Engineer: The target is a nuclear transport factor 2 family protein from Bacteroidota: MKNFTAISRITMTLLFAAFMTLNVVGQVIPVGKYDTTNYPKDRKIINSIKNSFDKSLSLNDDYVGIGADGKMSYGVPAELQTFVEDSISFKSVTPVPGTELLRIFNGTTAIKTKTVDIVFNSPKGDVHFKVIRAETFIKQKGKWYFVLGQGTNFMTQEEFDEYRKLHTSKIDR

The starting minibinder is: VDKSDMSDEELEEYFRKYAKKTAAKFRKENKGKLSKEEIEKEAEELFDRLMAVYEQYIEWWND

In silico complex, binder last:
């Protein structure tokens, strides 16, 4: 068999992978756009924080949570109370590889964005969400505090199109 | 006390105090709207469910 066929299949696979990458450019962190190496000691500390689950950095009364459903929670206990209200509990929270971006400003303010796959237990079975999180940290007296946790439901284009239909004003009919 | 330095036991007590306050608020808000038996049953269930969620949070913290 000629090597042309093998080369063509490899070339097509590489082009398809590149094409798939181009189709998700809006979800990929631009290479070189953000400084990801400044404040290396602070980055190590902040990256050891597991969101609102890290007791060392997230339990002050200044914490505000914004659920992916739009619920506001003032304090960590209040955020966790929403799970009782919704009859859910955490089964897993899994970071999506390659989506984490940590930006540190003036050595005292940090914003982390990332995508997570969440699985909740519920009375009707496991519930799966993909959520884009924005997390804000402040440094006070040499310690980093997690002060804002916001989630946004990731929707496929199809899901968002259906959502828009449900919320479109109707003039007649 | 800096809540970020709490031991697991201190953290559990912090959450328990919050759950007690939340159950007490439920009792107060439902006085005259539900029977005393319904209020106490539902307030205890609320407390127990809150503590279950808070204990799961503490458990994940140590993983």
């Amino acid at each position: 068999m000629k090597n042309f066929t093998a080369i063509s299949r490899i070339t097509m696979t590489l082009l398809f992978a590149a094409f798939m990458t181009l189709n998700v450019v809006g979800q990929v962190i631009p290479v070189g756009k953000y400084d990801t190496t400044n404040y290396p000691k602070d980055r190590k500390i902040i990256n050891s924080i597991k969101n609102s689950f890290d007791k060392s950095l997230s339990l002050n009364d200044d914490y505000v949570g914004i659920g992916a459903d739009g619920k506001m929670s003032y304090g960590v206990p209040a955020e966790l109370q929403t799970f009782v209200e919704d009859s859910i509990s955490f089964k897993s929270v899994t970071p999506v590889p390659g989506t984490e971006l940590l930006r540190i400003f003036n050595g005292t303010t940090a914003i982390k964005t990332k995508t997570v796959d969440i699985v909740f237990n519920s009375p009707k079975g496991d519930v799966h969400f993909k959520v884009i999180r924005a997390e804000t940290f402040i440094k006070q007296k040499g310690k980093w505090y997690f002060v804002l946790g916001q989630g946004t439901n990731f929707m496929t284009q199809e899901e968002f199109d259906e959502y828009r239909k449900l919320h479109t004003s109707k003039i007649d009919r | 006390v800096d809540k970020s330095d709490m031991s697991d036991e201190e953290l559990e007590e912090y959450f328990r105090k919050y759950a007690k306050k939340t159950a007490a608020k439920f009792r107060k808000e439902n006085k005259g709207k539900l029977s005393k038996e319904e209020i106490e049953k539902e307030a205890e269930e609320l407390f127990d469910r809150l503590m279950a969620v808070y204990e799961q949070y503490i458990e994940w913290w140590n993983d």

Where do they meet?

Analyst: The binder's two helices cover target Phe53 and a helical stretch including Pro77, Leu80, Gln81 and Val84, while its N-terminal loop reaches target Lys143 and Tyr145. All structures here are modeled, so every binding effect is a prediction, not a measurement.

Engineer: What does Leu50Thr/Tyr57Asp do?

Analyst: Binder Leu50 rests on target Gln81 and Val84, and Tyr57 on target Phe53, Val76 and Leu80. The candidate is predicted to bind worse. It has no reliable pose, but smaller, polar side chains probably suit this greasy surface poorly.

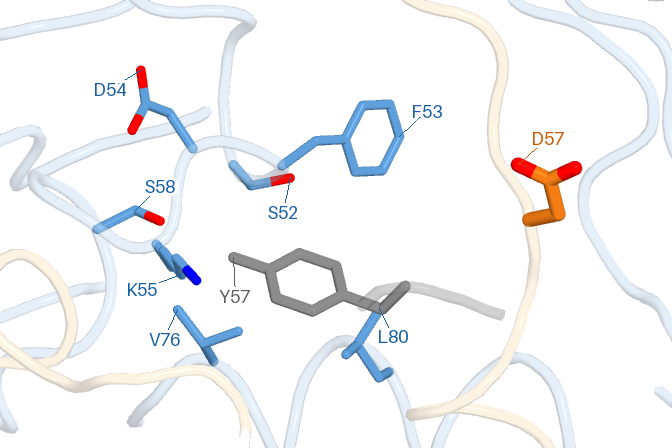
Tyr57Asp overlaid on the earlier pose near target Phe53, Val76 and Leu80, with the old side chain gray, the new orange and target residues blue. Dashes in these pictures mark polar contacts in a single prediction; the description keeps to bonds found in a majority of the models.

Engineer: And Val53Gln/Trp60Phe?

Analyst: Binder Val53 touches target Leu80 and Val84, and Trp60 touches target Phe53. This pair is predicted to bind better and becomes the incumbent. The pose shifts: Gln53 adds target Phe83 and a hydrogen bond to the Ile88 backbone, while Phe60 lies along the target strand from Phe90 to Val93. Binder Tyr57 and Trp61 also reach Phe90. Engaging that strand plausibly helps, though neither change is isolated.

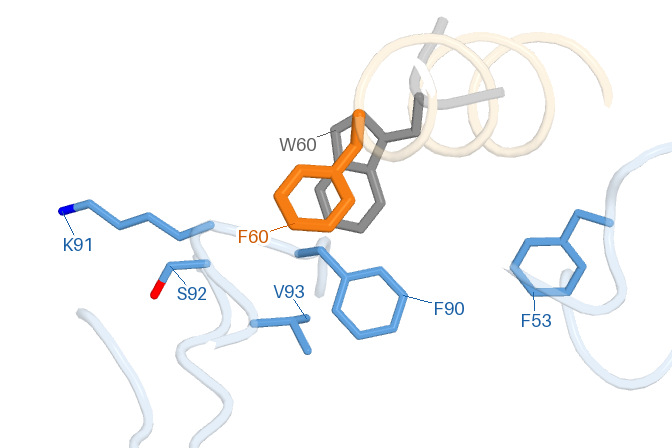
Trp60Phe with target Phe53 and Phe90 through Val93.

Engineer: What about Tyr57Phe/Phe60Glu?

Analyst: Binder Tyr57 now meets target Phe53, Leu80 and Phe90, and Phe60 covers the strand. The candidate is predicted to bind far worse, with no dependable placement. Putting a charge against target Phe90 and Val93 could be costly, as could losing the tyrosine hydroxyl.

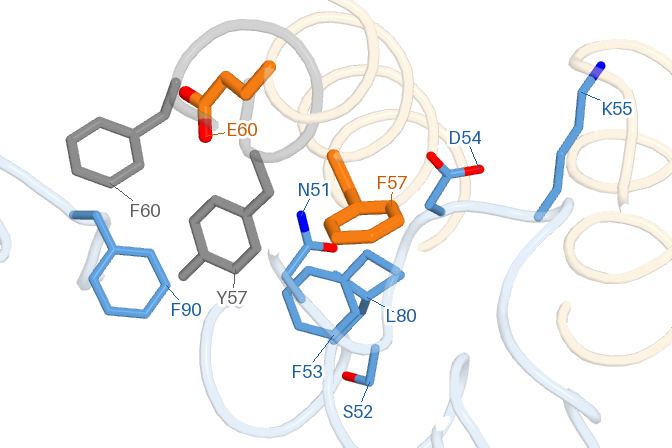
Tyr57Phe/Phe60Glu overlaid on the earlier pose near target Phe53, Leu80 and Phe90.

Engineer: How does Tyr18His/Phe60Trp fare?

Analyst: Binder Tyr18 sits against target Pro77 and Ala78 and hydrogen-bonds to Gln81; Phe60 lies on the strand. The pair is predicted to be damaging. Its contacts are uncertain, but histidine may cover too little, or tryptophan may crowd the shifted pose.

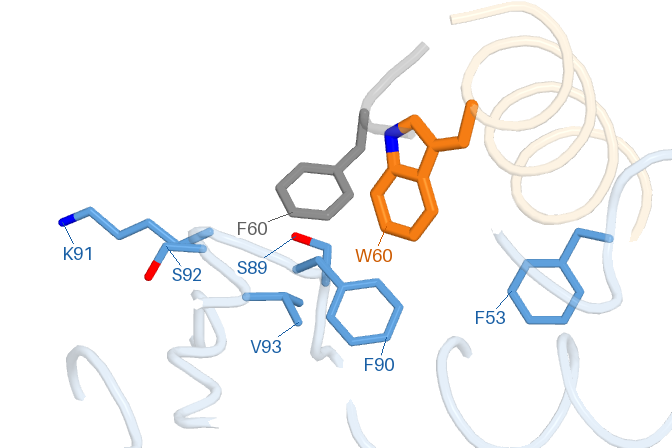
Phe60Trp overlaid on the earlier pose beside target Ser89 through Val93.

Engineer: And Tyr18Trp alone?

Analyst: It replaces the same tyrosine on target Pro77, Ala78 and Gln81, and is predicted to be tolerated, leaving the incumbent in place. Tryptophan touches all three without the hydrogen bond, suggesting that a broad aromatic face is enough here.

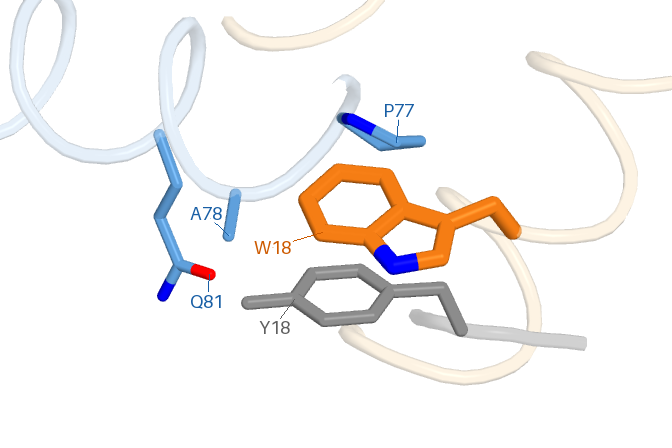
Tyr18Trp with target Pro77, Ala78 and Gln81.

Engineer: What happens with Phe15Ile/Thr22Ser?

Analyst: Binder Phe15 contacts target Pro77 and Leu80, while Thr22 grazes target Gln81. Predicted binding is about the same, so the incumbent stays. Ile15 only brushes Pro77 and Ser22 makes no lasting contact, so the ring at 15 seems dispensable.

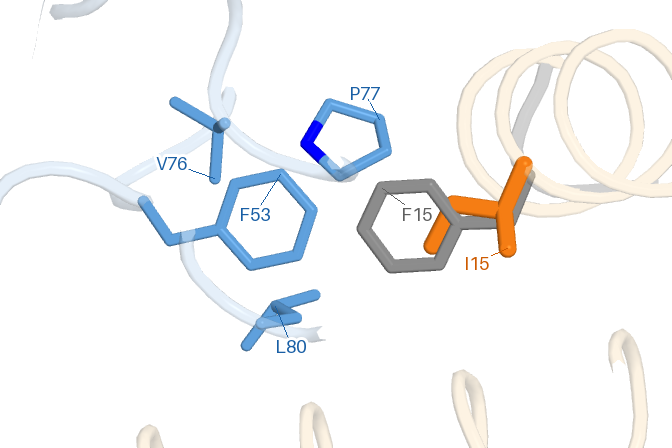
Phe15Ile with target Phe53, Val76, Pro77 and Leu80.

Engineer: And Tyr14Val/Tyr18Ser?

Analyst: Both binder tyrosines lean on target Pro77, with Tyr14 hydrogen-bonding to target Asp61 and Tyr18 to target Gln81. The candidate is predicted to bind far worse. No trustworthy pose emerges; removing both rings probably strips the first helix of much of its grip.

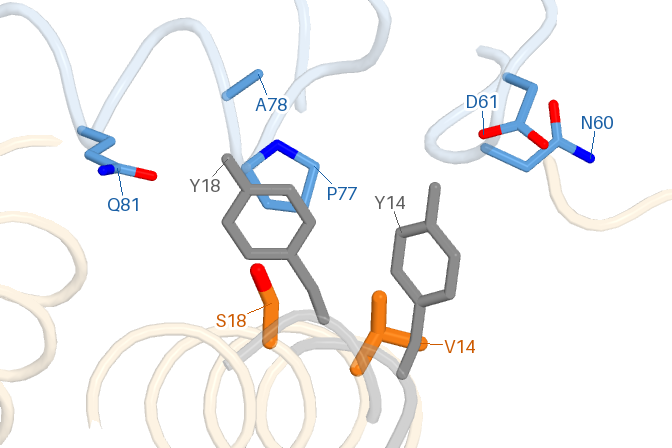
Tyr14Val/Tyr18Ser with target Asp61, Pro77 and Gln81.

Engineer: What about Ser4Leu/Tyr54Gln?

Analyst: Binder Ser4 hydrogen-bonds to target Tyr145, and Tyr54 lies against target Phe53 and Leu80. This is predicted to be damaging. Leu4 meets target Lys141 instead, Gln54 keeps only Leu80, and binder Gln53 loses its bond to target Ile88. Any of those losses could contribute.

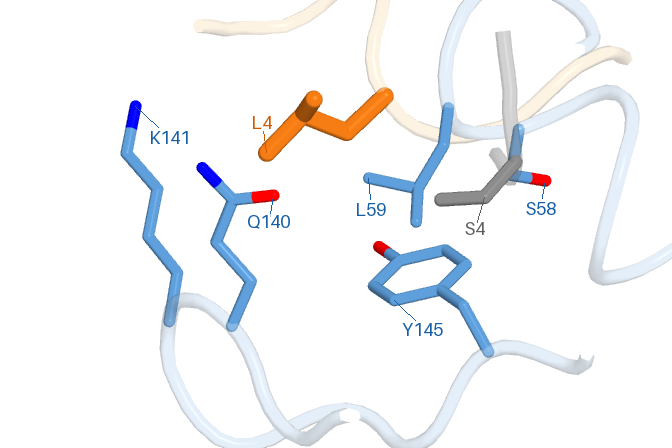
Ser4Leu near target Lys141 and Tyr145, with the old binder overlaid on the new pose.

Engineer: What does Arg49Gly do?

Analyst: Binder Arg49 rests on target Val84. The change is predicted to be advantageous and joins the incumbent. Gly49 hardly reaches Val84, but binder Tyr14 gains target Leu59, and binder Gln56 bonds to the target's Ile88 backbone. Glycine usually destabilizes helices, and some packing on target Leu80 is lost, so the reason is unclear; shedding a long side chain may let the helix settle.

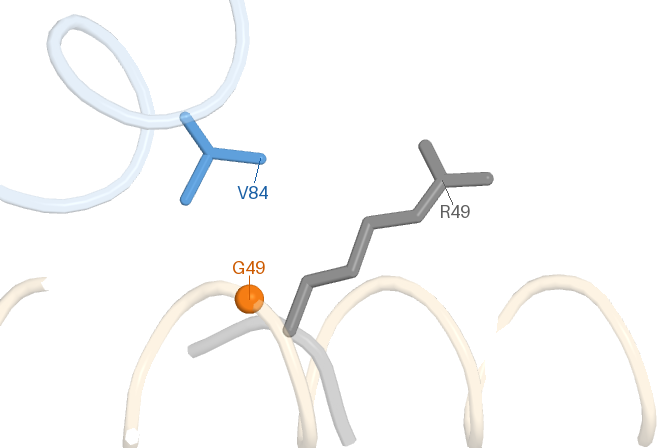
Arg49Gly beside target Val84.

Engineer: And Lys3Leu/Tyr57Met?

Analyst: Binder Lys3 skims target Ser56, while Tyr57 contacts target Asn51, Phe53, Phe83 and Phe90. The candidate is predicted to bind better, and both changes carry forward. Leu3 finds target Val76; Met57 keeps the phenylalanines and trades Asn51 for target Leu80. Binder Val1 and Asp2 gain hydrogen bonds to target Asp61 and Tyr145, respectively. An anchored loop, a flexible side chain fitting among the rings, or both may explain it.

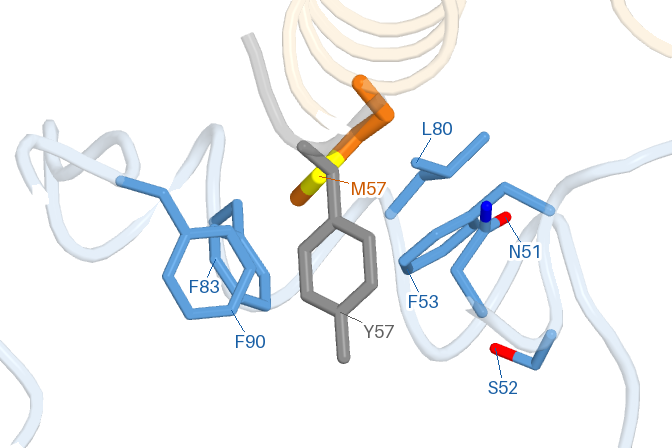
Tyr57Met with target Phe53, Leu80, Phe83 and Phe90.

Engineer: How about Thr22Tyr?

Analyst: Binder Thr22 has only glancing contact with target Gln81. The change is predicted to be severely damaging, and the pose becomes uncertain. Since serine is tolerated in an earlier pair, there may simply be no room for a ring.

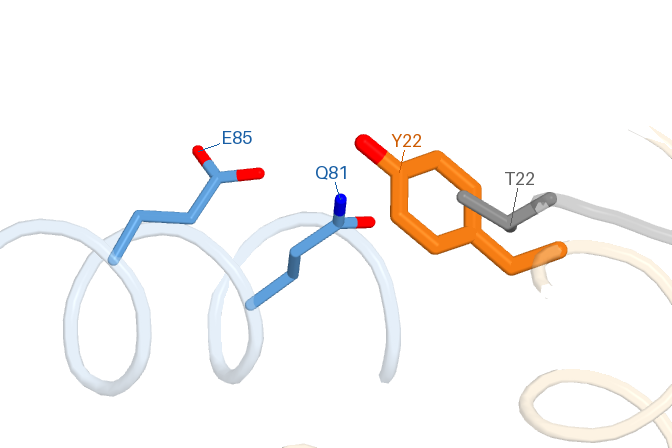
Thr22Tyr overlaid on the earlier pose near target Gln81 and Glu85.

Engineer: And Phe60His?

Analyst: Binder Phe60 spans target Phe90, Lys91, Ser92 and Val93. The candidate is predicted to bind far worse. His60 retains only Phe90, and binder Met57 loses target Leu80. This lone change suggests that a smaller, more polar ring cannot cover the strand as phenylalanine does.

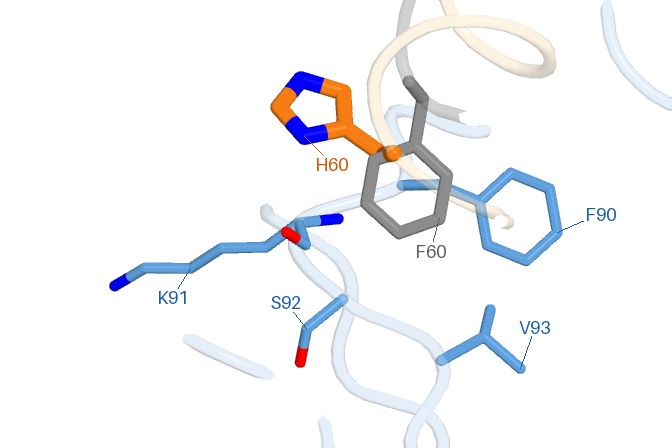
Phe60His with target Phe90 through Val93.

Engineer: What about Gln53Phe?

Analyst: Binder Gln53 touches target Phe83 and Val84 and bonds to the Ile88 backbone. Replacing it is predicted to be very damaging. The new ring reaches target Leu80, Phe83 and Ser89 but cannot form that bond, and binder Met57 loses Leu80. Hydrophobic bulk apparently does not make up for a well-placed amide.

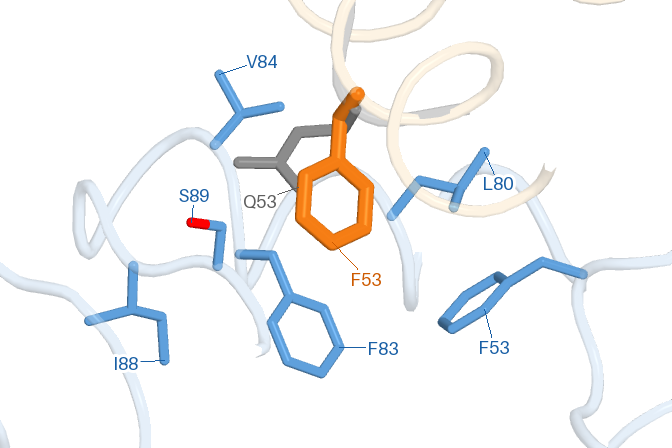
Gln53Phe with target Leu80, Phe83, Ile88 and Ser89.

Engineer: And Gln53Met/Met57Trp?

Analyst: Binder Gln53 supplies that backbone bond, and Met57 nestles among target Phe53, Leu80, Phe83 and Phe90. The pair is predicted to bind worse. Met53 touches target Leu80, Phe83 and Val84, while Trp57 keeps its predecessor's partners and adds target Glu79. The missing hydrogen bond, or crowding by tryptophan, may outweigh the extra packing.

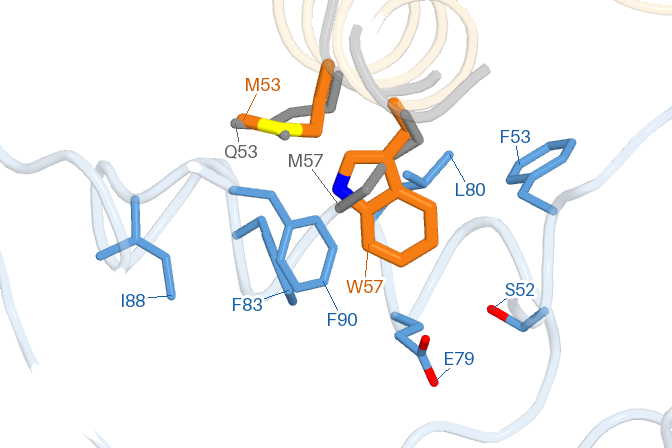
Gln53Met/Met57Trp with target Phe53, Glu79, Phe83, Ile88 and Phe90.

Engineer: What does Val1Ile/Asn62Arg do?

Analyst: Binder Val1 pairs backbone to backbone with target Asp61, and Asn62 grazes target Asp54. The candidate is predicted to bind far worse and cannot be placed reliably. The contacts do not explain this, since isoleucine offers the same backbone.

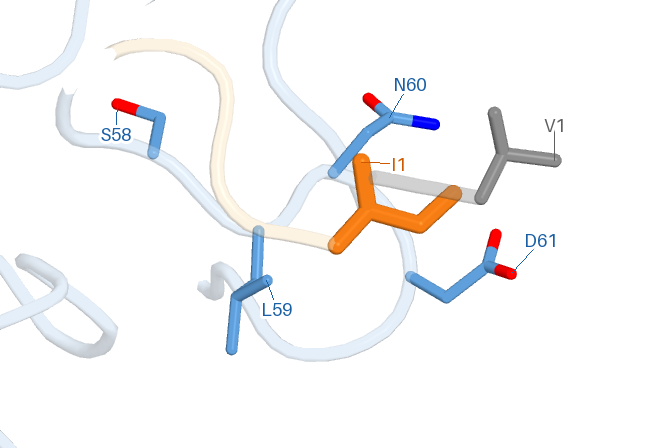
Val1Ile overlaid on the earlier pose near target Ser58 through Asp61.

Engineer: And Ser7Trp/Met57Phe?

Analyst: Binder Ser7 brushes target Lys55, and Met57 sits in the target's phenylalanine cluster. This is predicted to bind worse. Neither new side chain holds a steady contact, binder Val1 loses its backbone bond, and binder Trp61 leaves target Lys50 and Asn51. Phenylalanine may fit less readily than methionine, though Trp7 could also be responsible.

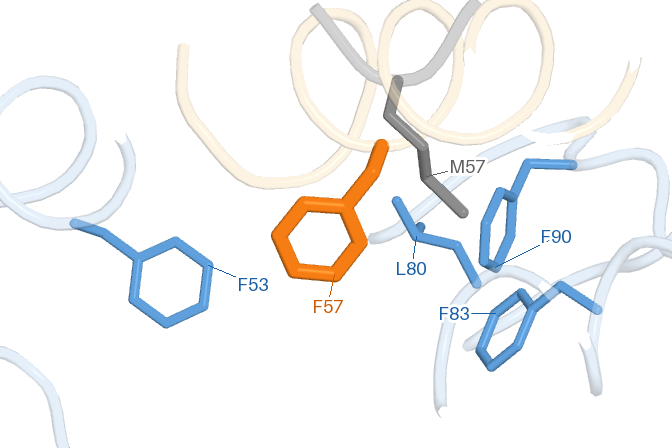
Met57Phe with target Phe53, Leu80, Phe83 and Phe90.

Engineer: Which design comes out best overall?

Analyst: The incumbent carrying Lys3Leu/Arg49Gly/Val53Gln/Tyr57Met/Trp60Phe is predicted to bind far better than the start, with a confidently modeled interface. Its sequence is: VDLSDMSDEELEEYFRKYAKKTAAKFRKENKGKLSKEEIEKEAEELFDGLMAQYEQMIEFWND

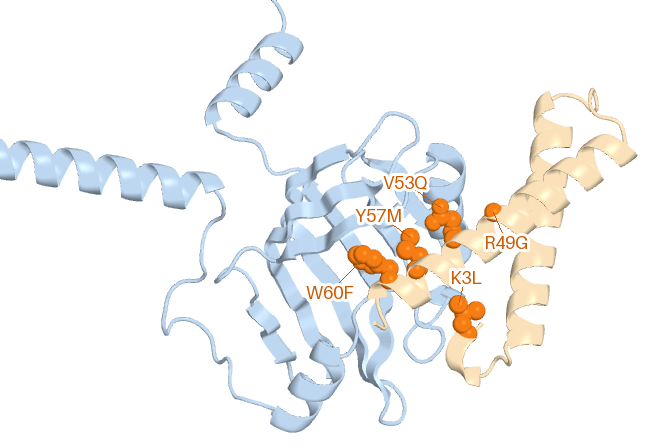
The final complex, with the target pale blue, the binder pale orange and side chains that differ from the start as orange spheres.

Engineer: So what does this target want from a binder?

Analyst: The predictions favor a second helix that covers the hydrophobic patch and reaches the neighboring strand. That means phenylalanine at binder position 60, along target Phe90 to Val93, and glutamine at 53, bonding to the target's Ile88 backbone; single changes support both. Paired changes point, less firmly, to methionine at 57 among the target's phenylalanines, with Leu50 and Tyr54 over target Leu80. Glycine is favored over arginine at 49.

On the first helix, they favor aromatic cover for target Pro77 from positions 14 and 18, with either tyrosine or tryptophan at 18, and a small residue at 22. In the binder's loop, they lean toward Leu3 against target Val76 and a hydrogen-bonding Ser4.

They disfavor histidine or a negative charge at 60, hydrophobic replacements at 53, a bulky ring at 22, and shrinking 14 and 18 together.